Reading a minibinder's interface with an HPt domain-containing protein

The target is an HPt domain-containing protein from the Terrabacteria group.

Target sequence, possibly a single domain of the protein: MTATLADKLAPYGIDYVDAMDRFGDNAELYERLALKYLDDAHLVALQAAMEAKDYSEGYSQAHALKGVAGNLSFKDLFQCAALVSDALYAGEYEAAAEHMPEVERTHNLVIQGLEAWKDGRL

Starting minibinder sequence: SLRESFRRKLEEEVNGEDQANVWFVALEFYGALPKEERIEVVEEIIVKVEDPDFKEAIRRMIRR

Predicted complex (target, then binder):
């Protein structure tokens, strides 16, 4: 039995089944949009904002990252970006900072999956 | 204004080389405008989106 694309992407936190539901089974369109995440700057901006203790900017970036991850079906990244966004909204800045390592880990897994997909290594 | 900035960026991308960027602009401004206003602006622009499945994906996103 050959592993499906969904099976191959799931370990990276890329929920292909959910993505096909969101994109009406338009796999080519989803691939195009998902691969653009390789150039996404929201996490870098969020990290810079947190380091500068600019929590207004941090909230904006975490909220945007959450939106992108959710709409591209990056399930785990969405969940932890939401935790950062919610904590910043509530003024719980130390809690937000404590969630950042998991945002970074899940982001890196998504990047690895997208790179493998782009390079034909799945 | 924020509404005018949103429209201008959407128009730039819908007339540009990669209409996929319309989706990202709409998402970037998603929480910045009232729901009815973002829907109004996006509906005016996406008539120019060539892929009907992509157009519907944008509609689903902006109405959430």
């Amino acid at each position: 039995m050959t592993a499906t694309l969904a099976d191959k992407l799931a370990p990276y936190g890329i929920d292909y089944v959910d993505a096909m539901d969101r994109f009406g089974d338009n796999a080519e369109l989803y691939e195009r949009l998902a691969l653009k995440y390789l150039d996404d700057a929201h996490l870098v901006a969020l990290q810079a904002a947190m380091e500068a203790k600019d929590y207004s900017e941090g909230y904006s970036q975490a909220h945007a990252l959450k939106g992108v991850a959710g709409n591209l079906s990056f399930k785990d990244l969405f969940q932890c970006a939401a935790l950062v966004s919610d904590a910043l909204y509530a003024g719980e800045y130390e809690a937000a900072a404590e969630h950042m390592p998991e945002v970074e880990r899940t982001h890196n897994l998504v990047i690895q999956g997208l790179e493998a997909w782009k390079d034909g290594r799945l | 204004s924020l509404r005018e900035s949103f429209r201008r960026k959407l128009e730039e991308e819908v007339n540009g080389e990669d209409q996929a960027n319309v989706w990202f602009v709409a998402l970037e401004f998603y929480g910045a405008l009232p729901k009815e206003e973002r829907i109004e602006v996006v509906e005016e622009i996406i008539v120019k989106v060539e892929d009907p499945d992509f157009k519907e994906a944008i509609r689903r996103m902006i109405r959430r």

Every structure and outcome here is a computed prediction, with no binding measurement behind it.

What does R64Q do at the binder's looped tail? It is predicted to be neutral. Arginine sits near the like charge of target R22, whereas glutamine removes that pairing and hydrogen bonds to target N71. The trade looks attractive but brings no clear gain, so the starting design remains the baseline.

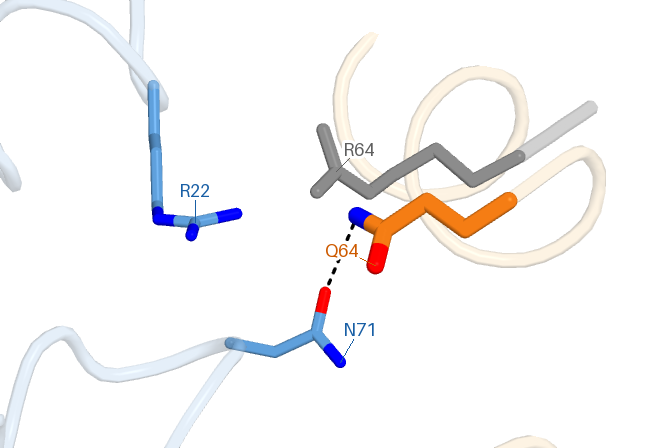
Binder R64Q with target R22 and N71, showing the old side chain in gray, the new one in orange and target residues in blue. Only one of the repeated predictions is pictured each time, with dashes for its possible hydrogen bonds; the description keeps to bonds found in a majority of the models.

How does A20D fare in the binder's second helix? It is expected to help greatly. Alanine only rests against target R32, while aspartate adds a salt bridge to it and reaches target L33 and K36. In this background, a short acid seems to suit the positively charged patch. The mutant becomes the baseline.

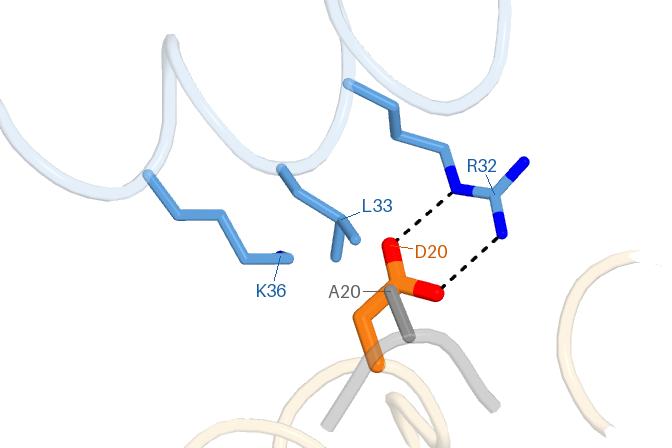
Binder A20D beside target R32, L33 and K36.

What comes of adding a hydroxyl with F54Y, in the binder's fourth helix? The replacement is predicted to be very harmful and is dropped. Both rings lie against target L29 and L33, but binder D53 loses its hydrogen bond to target N26. A polar group may be hard to accommodate beside these leucines.

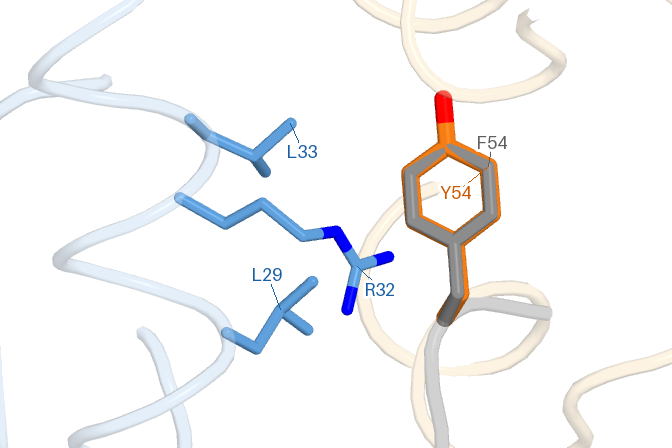
Binder F54Y with target L29, R32 and L33.

Does ring size matter when W23F alters the binder's second helix? The smaller ring is predicted to be harmless. Tryptophan touches target F23, L33, N71 and L72, and phenylalanine keeps all but N71. Elsewhere, binder F24, M61 and R64 gain contacts with target L72, N71 and R22, respectively, while binder D53 lets go of target N26. Covering the hydrophobic residues appears sufficient, but with no gain the baseline keeps tryptophan.

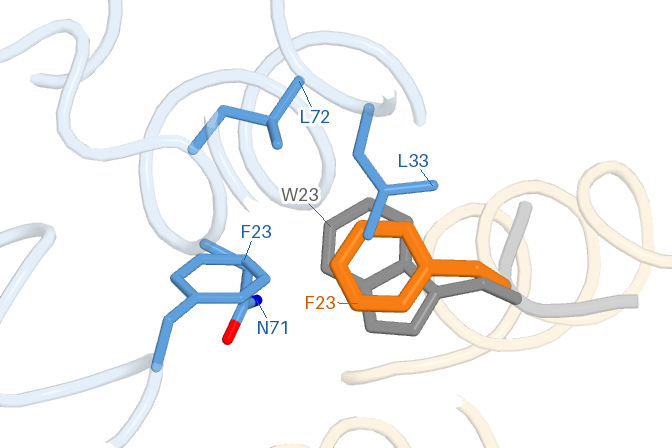
Binder W23F among target F23, L33, N71 and L72.

What happens with R60Y, in the binder's fourth helix? It is expected to hurt badly. Arginine hydrogen bonds to the backbone of target R22, whereas tyrosine merely leans on that residue. A long, flexible donor probably reaches the backbone in a way the rigid ring cannot, and arginine stays.

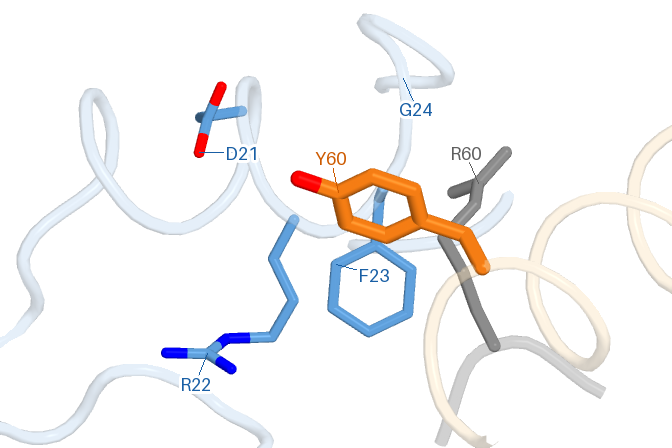
Binder R60Y near target D21, R22, F23 and G24.

How does the binder's second helix respond to L27Y? This mutant is predicted to be strongly deleterious and is set aside. Like leucine, tyrosine meets target G67, V68 and N71, and it adds a hydrogen bond to the V68 backbone. Binder M61 and R64 also pick up target N71 and R22. These gains do not explain the outcome, though the ring may be too bulky so close to the target helix.

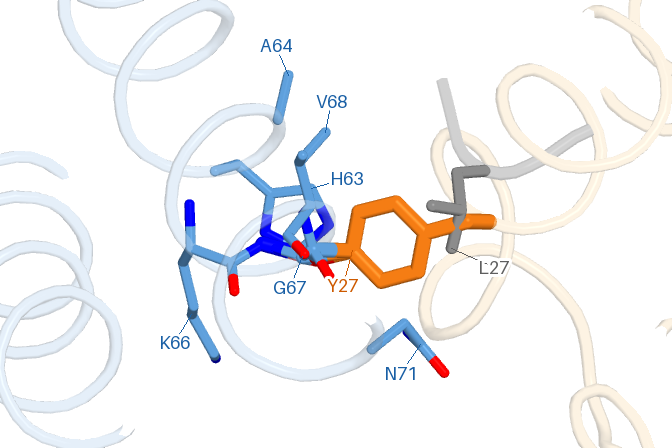
Binder L27Y facing target residues that include G67, V68 and N71.

What about D51Y, in a binder loop? It is predicted to be harmful. Aspartate forms a salt bridge with target R32, but tyrosine finds no lasting partner on the target. Giving up that link with nothing in return is the likely cost, and the baseline is unchanged.

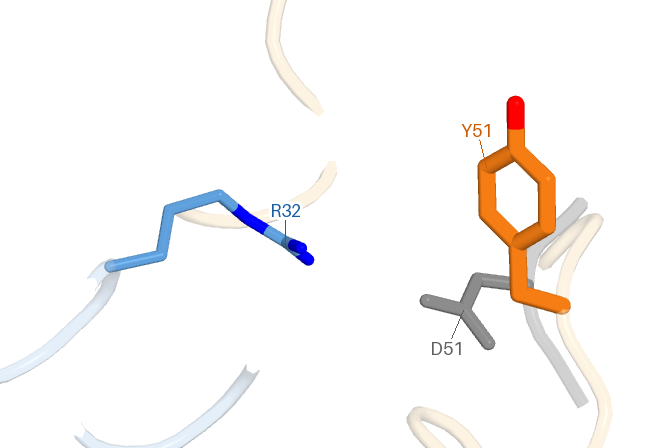
Binder D51Y and target R32.

What follows when D20E lengthens the acid in the binder's second helix? The change is expected to hurt severely, so aspartate remains. Glutamate keeps the salt bridge to target R32, adds another to K36 and still touches L33 and K36, but no longer nestles against R32. The contacts offer no clear reason for so large a penalty. Perhaps the longer chain fits poorly even though its charge matches.

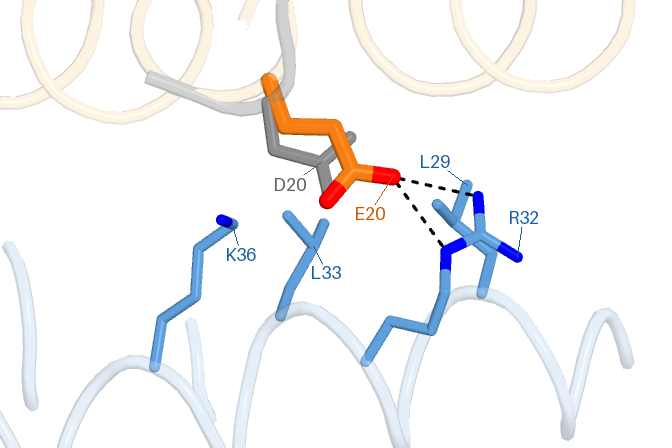
Binder D20E with target L29, R32, L33 and K36.

How does F54L play out in the binder's fourth helix? It is predicted to be highly beneficial, and the mutant takes over as the baseline. Leucine retains the ring's contact with target L29 but gives up L33. Meanwhile, binder N21 gains a hydrogen bond to target K36, and binder D20 stops pressing against target R32. Taken with the tyrosine result, this suggests that a smaller nonpolar side chain lets the helix settle more comfortably.

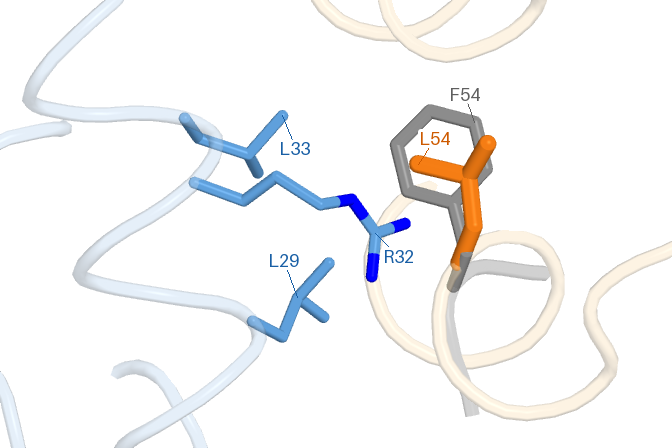
Binder F54L beside target L29, R32 and L33.

What if W23T puts a small polar residue in the binder's second helix? It is predicted to be very deleterious. Where tryptophan spans target F23, L33, N71 and L72, threonine only grazes L33. Binder D20, F24 and L54 gain contacts, but binder N21 and R64 lose hydrogen bonds and binder L27 parts from target G67. The hydrophobic patch is probably left poorly covered, and tryptophan is retained.

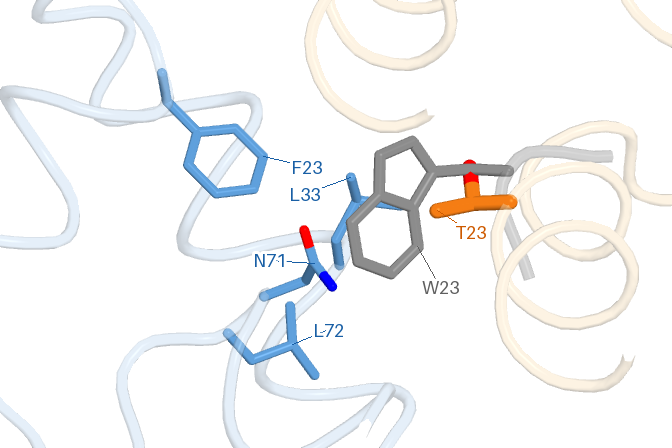
Binder W23T among target F23, L33, N71 and L72.

What does L27A do a turn farther along that helix? It is expected to help a great deal and is carried into the baseline. Alanine keeps target V68 and N71 while losing G67. Binder E28 now reaches target H42, binder F24 meets target V68, and binder D20 forms a salt bridge with target K36, although binder N21 and R64 lose their hydrogen bonds to target K36 and N71. A small residue plausibly lets its neighbours approach the target, which also fits the penalty for tyrosine here.

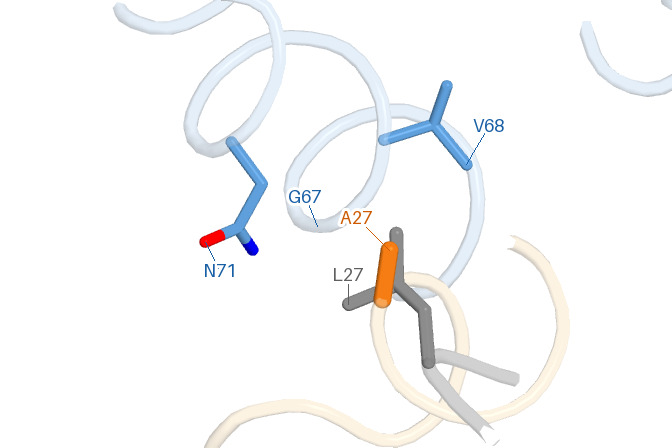
Binder L27A facing target G67, V68 and N71.

Does it matter if D51Q removes a charge from the binder loop? The replacement is predicted to be neutral and is not adopted. The salt bridge to target R32 becomes a hydrogen bond to the same residue, suggesting that an uncharged partner can serve about as well.

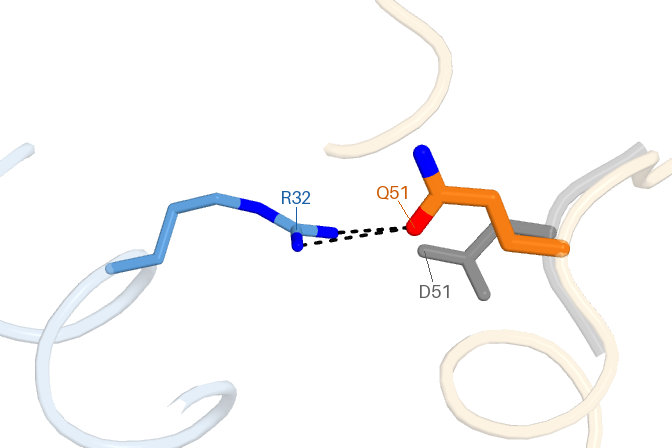
Binder D51Q and target R32.

What happens when D20A returns alanine to the binder's second helix? On this baseline, it is predicted to be harmless. The salt bridges to target R32 and K36 disappear, along with the contact to L33, leaving alanine against K36. Given aspartate's large earlier benefit, the intervening replacements may have made the interface less reliant on it. Since alanine brings no gain, aspartate stays.

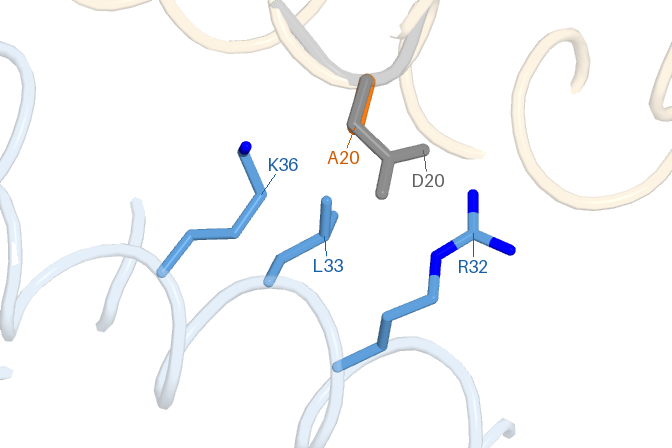
Binder D20A beside target R32, L33 and K36.

How does L54V affect the binder's fourth helix? It is expected neither to help nor to hurt. Leucine now only brushes target L29 and R32, and valine does likewise. Either compact hydrophobic residue seems adequate, and the baseline keeps leucine.

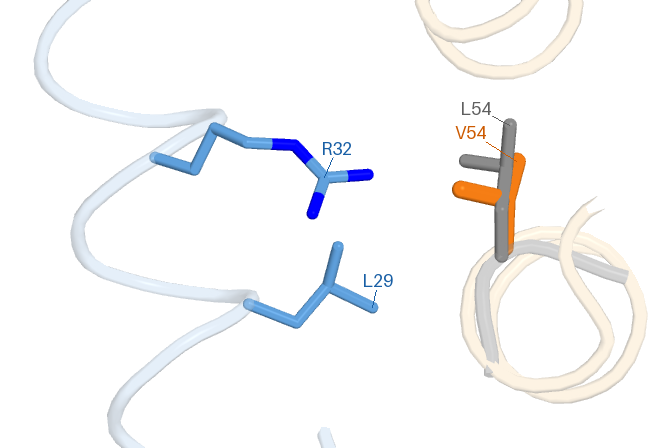
Binder L54V with target L29 and R32.

How does W23F, in the binder's second helix, behave on the present baseline? It is again predicted to be neutral, so tryptophan remains. Phenylalanine holds target F23, L33 and L72 but loses N71, while binder L54 gains contact with target L33. Set against threonine, the result points to a need for a large hydrophobic surface that either ring can supply.

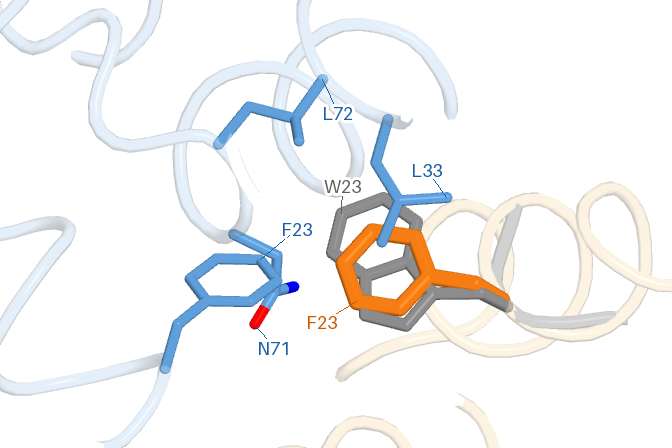
Binder W23F with target F23, L33, N71 and L72.

What does D51W bring to the binder loop? It is predicted to be harmless, without improving on the baseline. Tryptophan trades the salt bridge with target R32 for close contact with L29 and R32. This may compensate in a way tyrosine does not, although the two rings are tested on different baselines. Aspartate is kept.

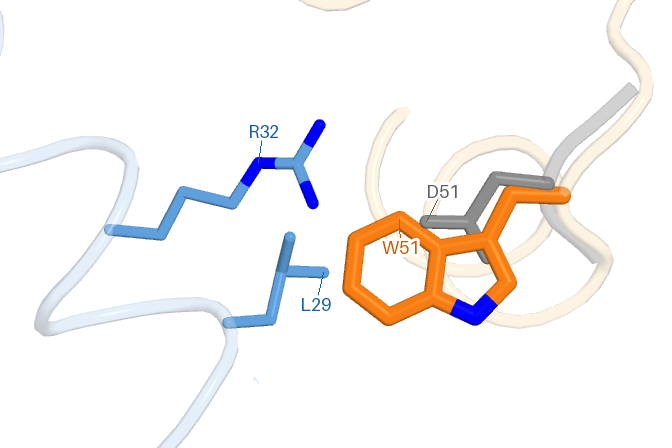
Binder D51W beside target L29 and R32.

The best design in this series carries A20D+L27A+F54L, a combination predicted to be highly beneficial relative to the start.

Its sequence is: SLRESFRRKLEEEVNGEDQDNVWFVAAEFYGALPKEERIEVVEEIIVKVEDPDLKEAIRRMIRR

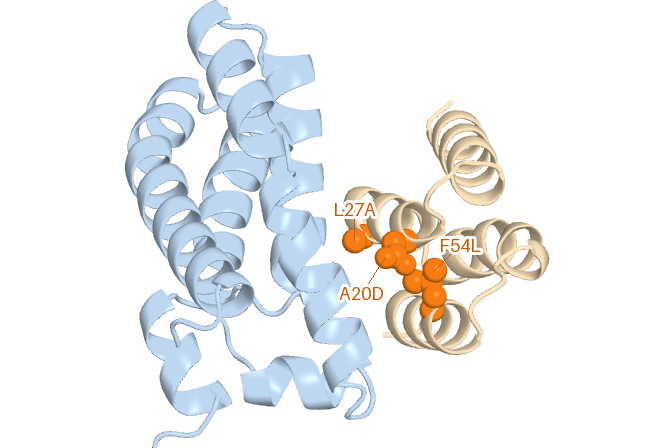
The whole final complex, with the target in pale blue, the binder in pale orange and side chains that differ from the start as orange spheres.

For this target, the predictions favor a hydrophobic centre on the binder's second helix. Binder position 23 wants a large ring, tryptophan or phenylalanine, over target F23, L33 and L72, and position 27 does best as a small alanine against target V68 and N71. Binder F24, near target L33, K36 and V68, and binder E28, at target H42, H63 and A64, extend the modelled interface, though neither is varied.

Around that centre, the predictions favor arginine at binder position 60 to reach the backbone of target D21 and R22, and leucine or valine at binder position 54 near target L29. Aspartate at binder position 20 suits target R32 and K36, though alanine does about as well in the final background. Binder position 51 accepts varied side chains that stay in touch with target R32. The choices to avoid in the binder are glutamate at 20, threonine at 23, and tyrosine at 27, 51, 54 or 60.